Designing a minibinder against a class I SAM-dependent methyltransferase from Streptomyces

Target sequence: MERWCAPPDEADATVLARCRGGVLDVGCGPGRLVAALAARGHPVLGIDVSRHAVERAVREGGAALCRSVFDPLPGTGRWATLLLIDGNIGIGGDPAALLARARELAAPDGTVLVETAGTELDERVVVRVDDGRGGHGTPFPWARLGTRALLAHGGRAGWRAVEHWRVGGRRFVQLRRG

Starting binder sequence: MKDYTTNQKSKGENSLFASVTAGDKTYDFYVEKDDDGKLSVYLSDEDDAEDAKDFIKEIAKEL

Structure prediction before any mutation:
């Protein structure tokens, strides 16, 4: 079952409860968290490189842009909370670069909420989408991080861990700009 | 005034997400306002024509 298309679950609720102020949902997909944050009264913007996902998010009333996190974005330096949920710490295949970029986007006292892998790993991989007909899209880089690896990359990028938690087999870390 | 229609989807203190429909084309966009009142416009889909930004910026002033 695609978590993207489902309503927020119990684990998502723990993430939503920790959001403050304006929220940038990085890799928002069809916008389940964007919708939930808007319903809670947060200023929220989703971004994703998938045109299809963004079109769905917008069709369902969410604010979303078809943008890479590495492109120019509104609110740079002013986001109170950034989200890297559903494995989105892996965007770009270079967690150090992504965490540095997140620091540029966040307010001086801003936080990023990161979902980490269920096992301790630190992998850079190349991903190809198989269309089931022997064709595939252009390969793209991705990363997978466990909690210890996230803490190490985060520390080097100027983030300080303030909380870790687990719900329903999912693992999360709150980082604050140091 | 019948050349386009607008639909405000969400509004923050210094931000707005809305759509505008002109003819057969609908543009979804995000607008932010800085401390000096200057507007910046971000089309939801970067493949939309860049020249639509000036048109949308003028519309956003009315919202």
């Amino acid at each position: 079952m695609e978590r993207w298309c489902a309503p927020p679950d119990e684990a998502d609720a723990t993430v939503l409860a920790r959001c403050r102020g304006g929220v940038l949902d990085v890799g928002c997909g069809p916008g389940r968290l964007v919708a939930a944050l808007a319903a809670r009264g947060h200023p929220v913007l989703g971004i994703d490189v998938s045109r299809h996902a963004v079109e769905r998010a917008v069709r369902e009333g969410g604010a979303a842009l078809c943008r890479s996190v590495f492109d120019p974005l509104p609110g740079t330096g002013r986001w109170a909370t950034l989200l890297l949920i559903d494995g989105n710490i892996g965007i770009g295949g270079d967690p150090a670069a992504l965490l540095a970029r997140a620091r540029e986007l966040a307010a001086p006292d801003g936080t990023v909420l990161v979902e980490t892998a269920g096992t301790e790993l630190d992998e850079r991989v190349v991903v190809r989408v198989d269309d089931g007909r022997g064709g595939h899209g252009t390969p793209f880089p991705w990363a997978r991080l466990g909690t210890r690896a996230l803490l190490a990359h985060g520390g080097r990028a100027g983030w300080r861990a303030v909380e870790h938690w687990r719900v329903g087999g999912r693992r999360f870390v709150q980082l604050r700009r140091g | 005034m019948k050349d386009y229609t607008t639909n405000q989807k969400s509004k923050g203190e210094n931000s707005l997400f809305a759509s505008v429909t002109a003819g057969d084309k609908t543009y979804d966009f995000y607008v932010e306002k800085d401390d000096d009142g200057k507007l910046s416009v971000y089309l939801s889909d970067e493949d939309d024509a860049e020249d639509a930004k000036d048109f949308i910026k003028e519309i956003a002033k009315e919202l």

All structures and outcomes here are computed, with effects on binding judged from predicted models of the complex rather than from experiments.

1. What happens when the binder takes four swaps together: glutamate 32 to methionine, tyrosine 42 to histidine, serine 44 to threonine and aspartate 45 to phenylalanine? The variant ranks worse than the starting design. Neither is placed reliably on the target, so there are no trustworthy contacts to explain the difference. The start remains the running best.

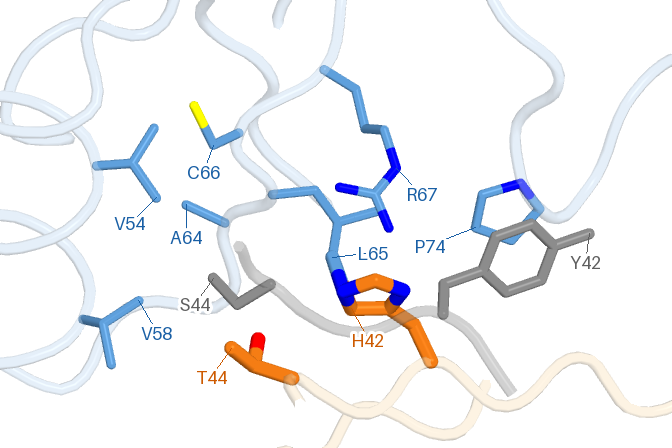
Tyrosine 42 to histidine and serine 44 to threonine near the target's Leu65, Cys66 and Arg67, with old side chains gray, new ones orange and target residues blue. In every panel, a dashed line is a polar contact in that particular model; the discussion ignores those that don't recur across predictions.

2. What does aspartate 28 to isoleucine do on its own? The design ranks far better and becomes the running best. The binder now has a defined position on the target, with Ile28, in its third strand, resting against Val58 of a target helix. A carboxylate is costly to bury beside valine, whereas isoleucine offers a matching hydrocarbon surface, which probably explains the gain.

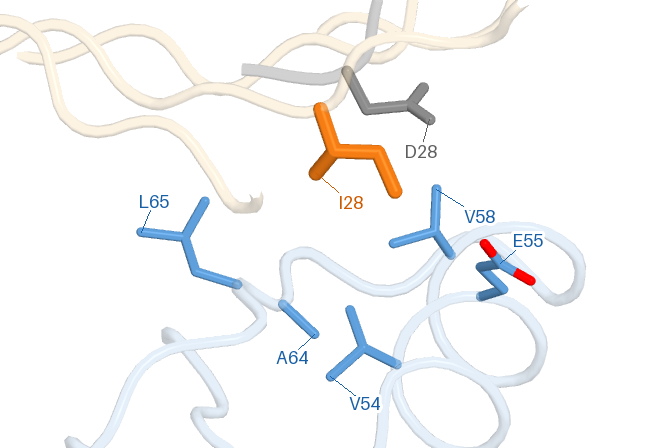
Aspartate 28 to isoleucine, with the target's Val54, Glu55, Val58, Ala64 and Leu65.

3. How does the binder respond to glutamine 8 to glutamate, isoleucine 28 to valine, glutamate 32 to tyrosine and glutamate 46 to lysine? It ranks worse, and the swaps are dropped. Glu8 loses glutamine's hydrogen bond to the backbone of the target's Val58, and the shorter Val28 only grazes that residue. Tyr32 keeps contact with the target's Pro74 and hydrogen-bonds to Arg78 instead of the Gly75 backbone. Lys46 puts a positive charge beside the target's Arg67, where glutamate made a salt bridge. The binder's Asp45 also loses its salt bridge to the target's Arg51. Charge repulsion and looser packing are both plausible causes.

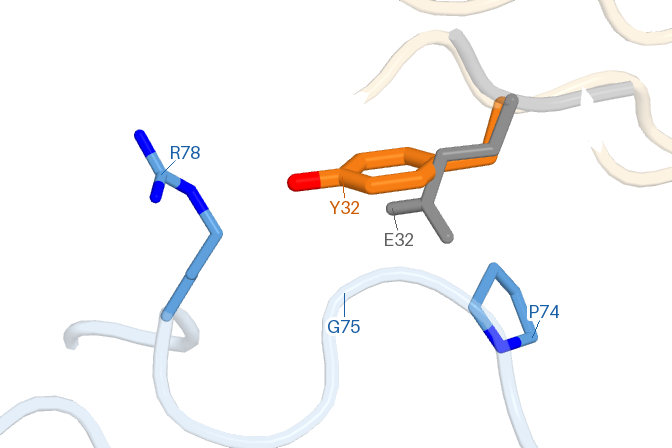
Glutamate 32 to tyrosine, with the target's Pro74, Gly75 and Arg78.

4. What comes of isoleucine 28 to phenylalanine, glutamate 32 to tryptophan and tyrosine 42 to phenylalanine? This combination ranks far worse and no longer settles convincingly on the target. In the running best, which stands, Ile28 meets the target's Val58, Glu32 meets Pro74 and Gly75, and Tyr42 lies against Arg67, Pro72, Leu73 and Pro74. The bulky rings at 28 and 32 may not fit, though no swap is isolated.

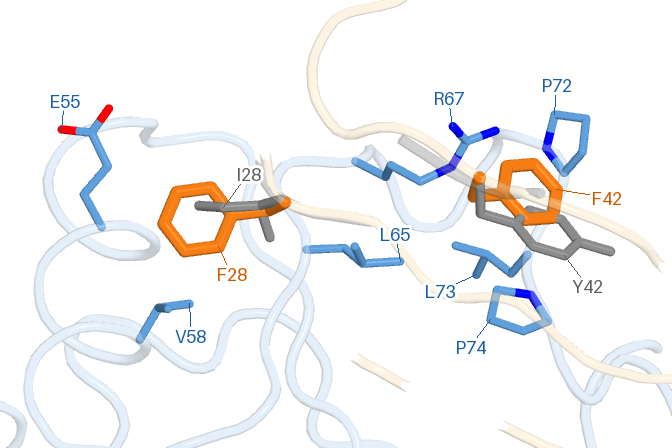
Tyrosine 42 and isoleucine 28 each to phenylalanine, laid onto the earlier design's pose near the target's Val58, Arg67 and Pro74.

5. Where do glutamine 8 to arginine, glutamate 32 to glycine, aspartate 35 to threonine and tyrosine 42 to alanine leave the design? They leave it ranking far worse, so none is kept. Ala42 still reaches the target's Arg67 and Pro74 but loses Pro72 and Leu73, while Gly32 merely brushes Pro74. Arg8 rests on the target's Gly61 without the hydrogen bond to Val58, and the binder's Asp45 loses its salt bridge. Thr35 newly touches the target's Gly77 and Arg78, apparently too little to offset the side chains removed around Pro74.

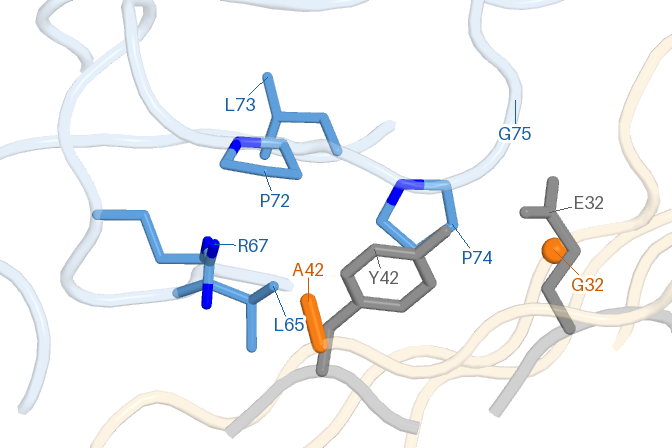
Tyrosine 42 to alanine and glutamate 32 to glycine, with the target's Arg67 and Pro72 to Gly75.

6. What is the effect of glutamine 8 to asparagine, leucine 43 to phenylalanine and isoleucine 56 to valine? The result ranks better, and all three are carried forward. Asn8, in the first strand, keeps the hydrogen bond to the target's Val58 backbone, adds one to Gly62 and leans on Gly61. A short amide suits the exposed backbone of a glycine-rich loop. Phe43 makes the same backbone hydrogen bond to the target's Arg67 as leucine did, and position 56, in the binder's helix, has no lasting target contact either way. These two could act through the binder's fold, so the credit cannot be assigned.

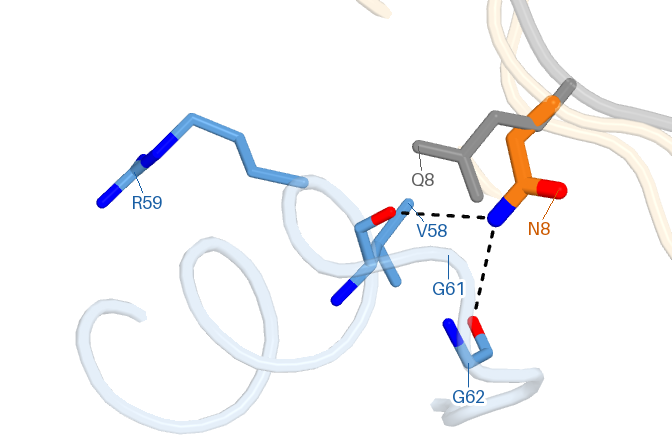
Glutamine 8 to asparagine, with the target's Val58, Arg59, Gly61 and Gly62.

7. How does the design fare with serine 10 to isoleucine, leucine 16 to isoleucine, aspartate 47 to serine and alanine 49 to arginine? It ranks better and takes over as the running best. Ile10 reaches the target's Ala63, which serine did not hold, while the other three positions make no consistent contact before or after. The binder's Phe17 gains contact with the target's Leu65, and Asn8 gives up its hydrogen bond to Val58. Added nonpolar contact may help, as may a subtle shift in how the binder sits.

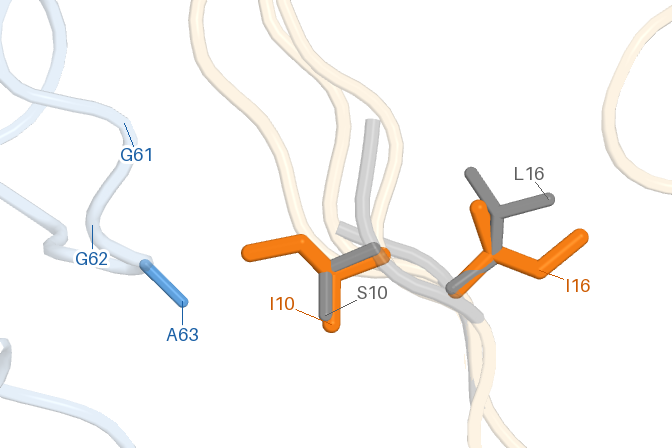
Serine 10 and leucine 16 each to isoleucine, with the target's Gly61, Gly62 and Ala63.

8. Does tyrosine 30 to phenylalanine change anything? The ranking is about the same, and Tyr30 stays. Either ring lies against the target's Leu45, Leu65 and Pro74. This hydrophobic patch appears to use the ring, with little need for the hydroxyl.

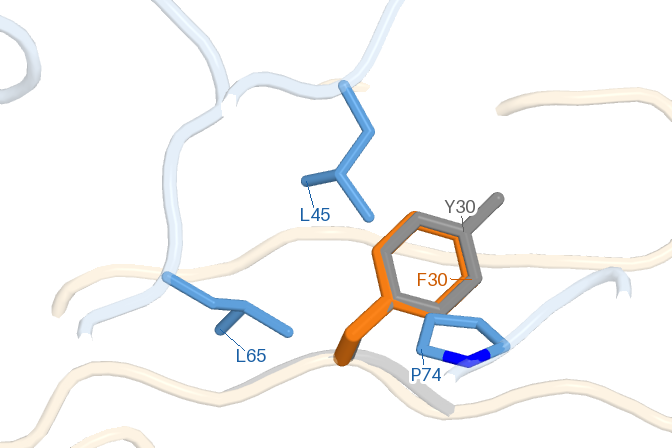
Tyrosine 30 to phenylalanine, with the target's Leu45, Leu65 and Pro74.

9. What about asparagine 8 to histidine? It ranks roughly level with the running best and is not adopted. Asn8 hydrogen-bonds to the backbone of the target's Gly61 and Gly62, whereas His8 bonds to that of Val58 and touches both Val58 and Gly61. One set of contacts seems about as useful as the other.

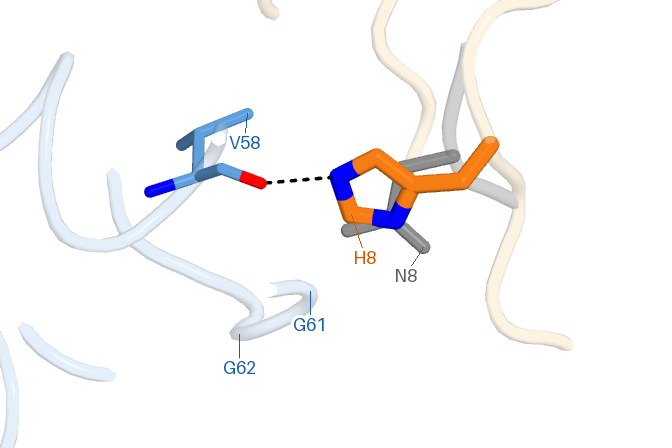
Asparagine 8 to histidine, with the target's Val58, Gly61 and Gly62.

10. What follows from phenylalanine 17 to leucine, isoleucine 28 to methionine and tyrosine 42 to tryptophan? The variant ranks worse and is set aside. Leu17, in the second strand, keeps the target's Val58, Ala63 and Leu65 but loses Ala64, and Trp42 loses Pro72. Met28 extends beyond Val58 to the target's Val54 and Glu55. The binder's Asn8 and Ile10 also shift, with Asn8 losing its hydrogen bonds to the glycine loop. All three replacements are hydrophobic, which suggests that shape matters as well.

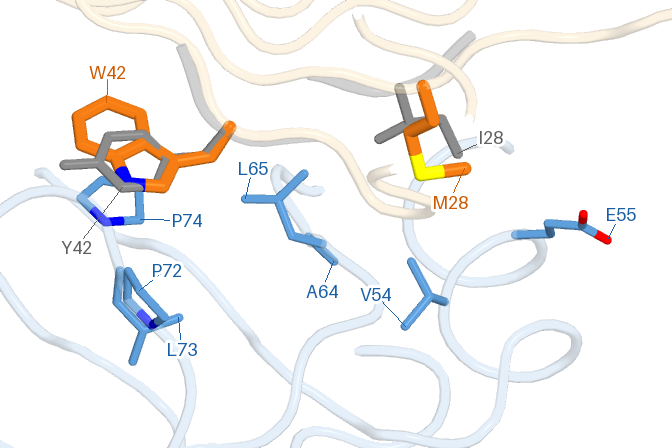
Tyrosine 42 to tryptophan and isoleucine 28 to methionine, with target residues including Val54, Glu55, Pro72 and Pro74.

11. How do phenylalanine 29 to glycine, tyrosine 30 to arginine, aspartate 45 to glutamate and glutamate 46 to arginine play out? The design ranks far worse, with no dependable placement on the target, and is discarded. Arg30 brings a charge to the patch that tyrosine covered, and Arg46 would face the target's Arg67 with a like charge. Glu45 lengthens the side chain that paired with the target's Arg51. Phe29 only skimmed the target's Leu65, but glycine there could destabilize the binder's strand. Any of these may contribute.

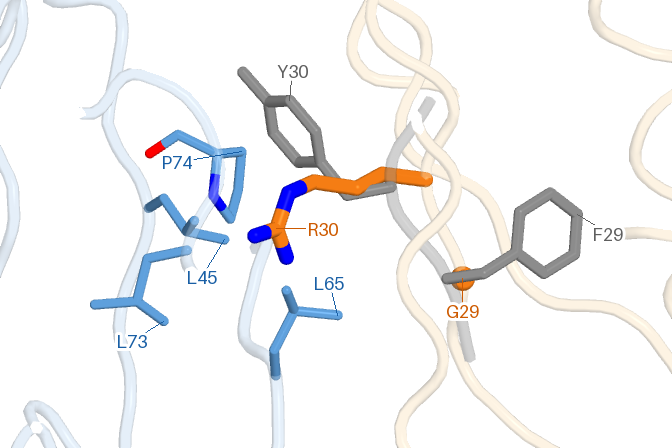
Tyrosine 30 to arginine and phenylalanine 29 to glycine, laid onto the earlier design's pose near the target's Leu45, Leu65 and Pro74.

12. What if asparagine 8 to glutamine restores the original residue? The design ranks much as before, and Asn8 is retained. Gln8 still touches the target's Gly61 but lacks the hydrogen bonds to Gly61 and Gly62. Those bonds evidently add little here, which cautions against crediting asparagine for the gain in trial 6.

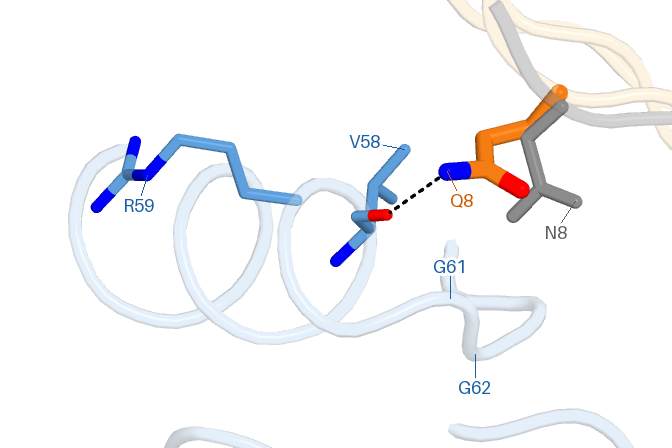
Asparagine 8 to glutamine, with the target's Val58, Arg59, Gly61 and Gly62.

13. How does asparagine 8 to serine compare? There is no real change in rank, so the running best holds. The smaller Ser8 loses the hydrogen bonds and hardly reaches the target's Gly61. Position 8 looks like a tolerant edge of the interface.

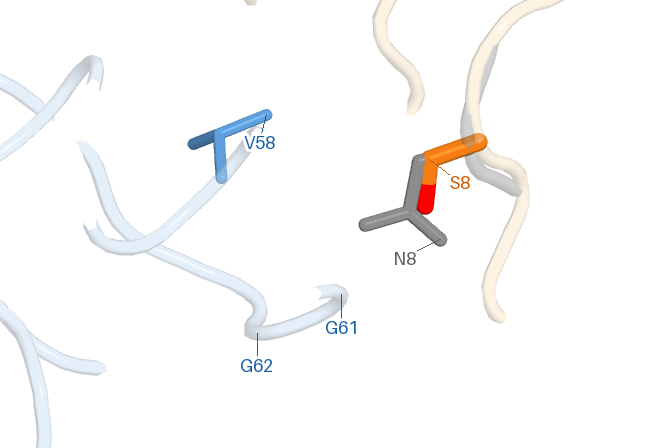
Asparagine 8 to serine, with the target's Val58, Gly61 and Gly62.

14. What does isoleucine 10 to threonine do? It ranks about the same, and Ile10 remains. Threonine gives up the contact with the target's Ala63, while the binder's Asn8 regains a hydrogen bond to the Val58 backbone. Either the two changes offset each other or the Ala63 contact is a minor one.

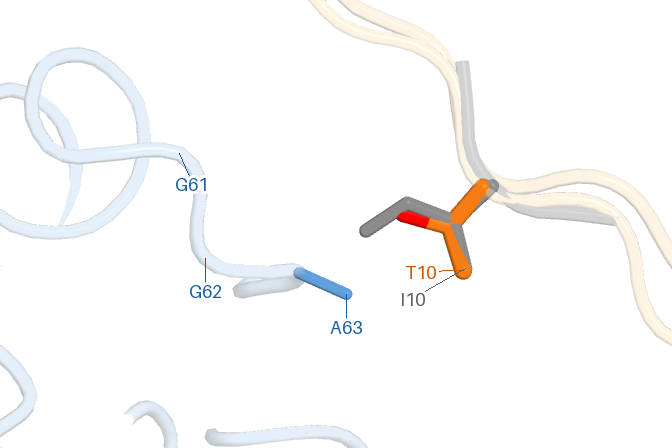
Isoleucine 10 to threonine, with the target's Gly61, Gly62 and Ala63.

15. What results from asparagine 8 to glutamine, serine 44 to aspartate and lysine 57 to glutamate? Together they rank worse and are not kept. Asp44, in a binder loop, preserves serine's hydrogen bond to the target's Cys66 backbone and adds a salt bridge to Arg51. However, the binder's Phe17 and Tyr30 lose the target's Leu65, and Tyr42 loses Arg67. Gln8, which here bonds to the target's Val58 backbone, was harmless alone, and position 57 has no regular target contact. The new salt bridge may therefore pull the binder away from more valuable packing.

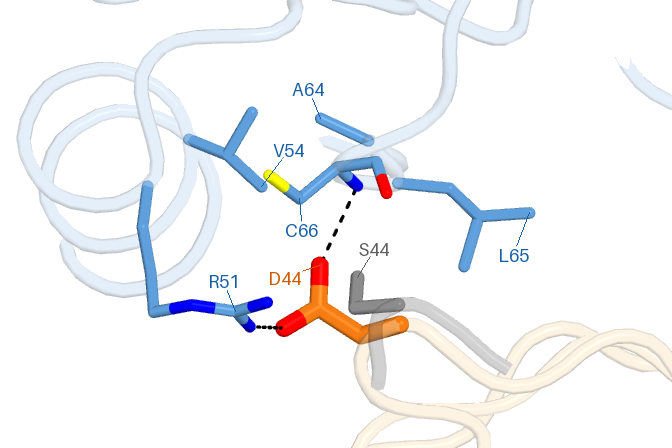
Serine 44 to aspartate, with the target's Arg51, Leu65 and Cys66.

16. What happens with isoleucine 10 to serine, tyrosine 42 to phenylalanine and lysine 57 to glutamate? The variant ranks on a par with the running best, which is unchanged. Phe42 keeps all of tyrosine's contacts with the target's Arg67, Pro72, Leu73 and Pro74, so the hydroxyl seems dispensable. Ser10 lets go of the target's Ala63, the binder's Asn8 again bonds to Val58, and Glu57 has no stable partner on the target. This points toward the swaps at 28 and 32 as the trouble in trial 4, and toward Asp44 in trial 15, without proving either.

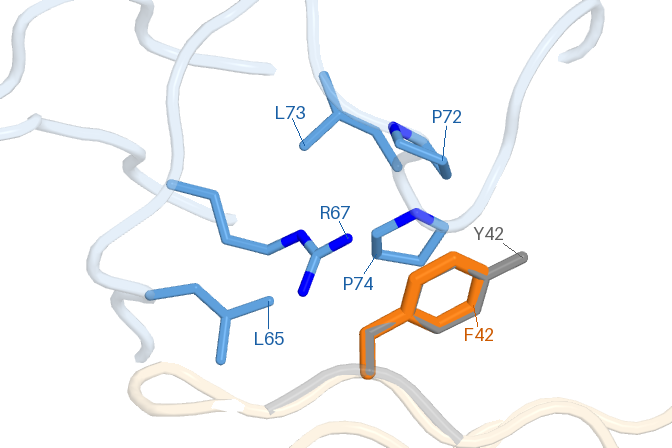
Tyrosine 42 to phenylalanine, with the target's Leu65, Arg67, Pro72, Leu73 and Pro74.

The best design overall comes from trial 7 and carries the swaps of trials 2, 6 and 7. It ranks far better than the start, and its interface is predicted with confidence.

Final binder sequence: MKDYTTNNKIKGENSIFASVTAGDKTYIFYVEKDDDGKLSVYFSDESDREDAKDFVKEIAKEL

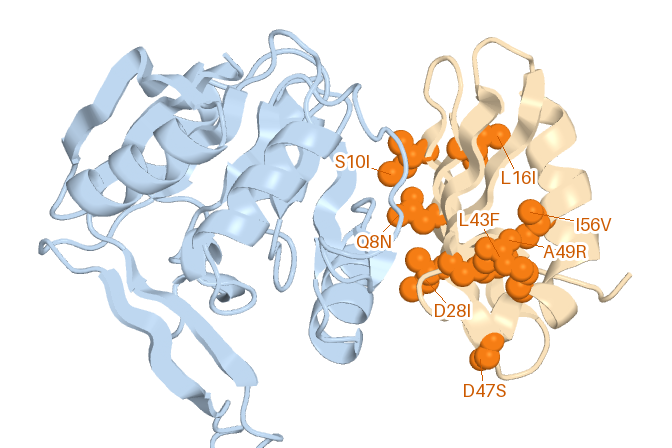
The whole final complex, with the target pale blue, the binder pale orange and side chains that differ from the start as orange spheres.

For this target, the predictions favor a well-fitted hydrophobic face on the binder's strands. The clearest preference is isoleucine over aspartate at binder position 28, against the target's Val58. Phe17 covers the target's Val58 and Ala63 to Leu65. Tyrosine or phenylalanine serves at 30, over the target's Leu45, Leu65 and Pro74, and at 42, against Arg67 and Pro72 to Pro74.

Around this face, the models favor acids opposite the target's arginines: binder Glu32 with Arg78, Asp45 with Arg51 and Glu46 with Arg67. The binder's Ser44 and Phe43 add hydrogen bonds to the target's Cys66 and Arg67. Position 8 accepts several neutral polar residues, and position 10 need not be hydrophobic.

The changes to avoid, judged mostly from combined swaps, are a positive charge at 46, charges at 28 or 30, glycine at 29, very small or very bulky residues at 32 and 42, and an extra salt bridge at 44 that comes at the expense of hydrophobic packing.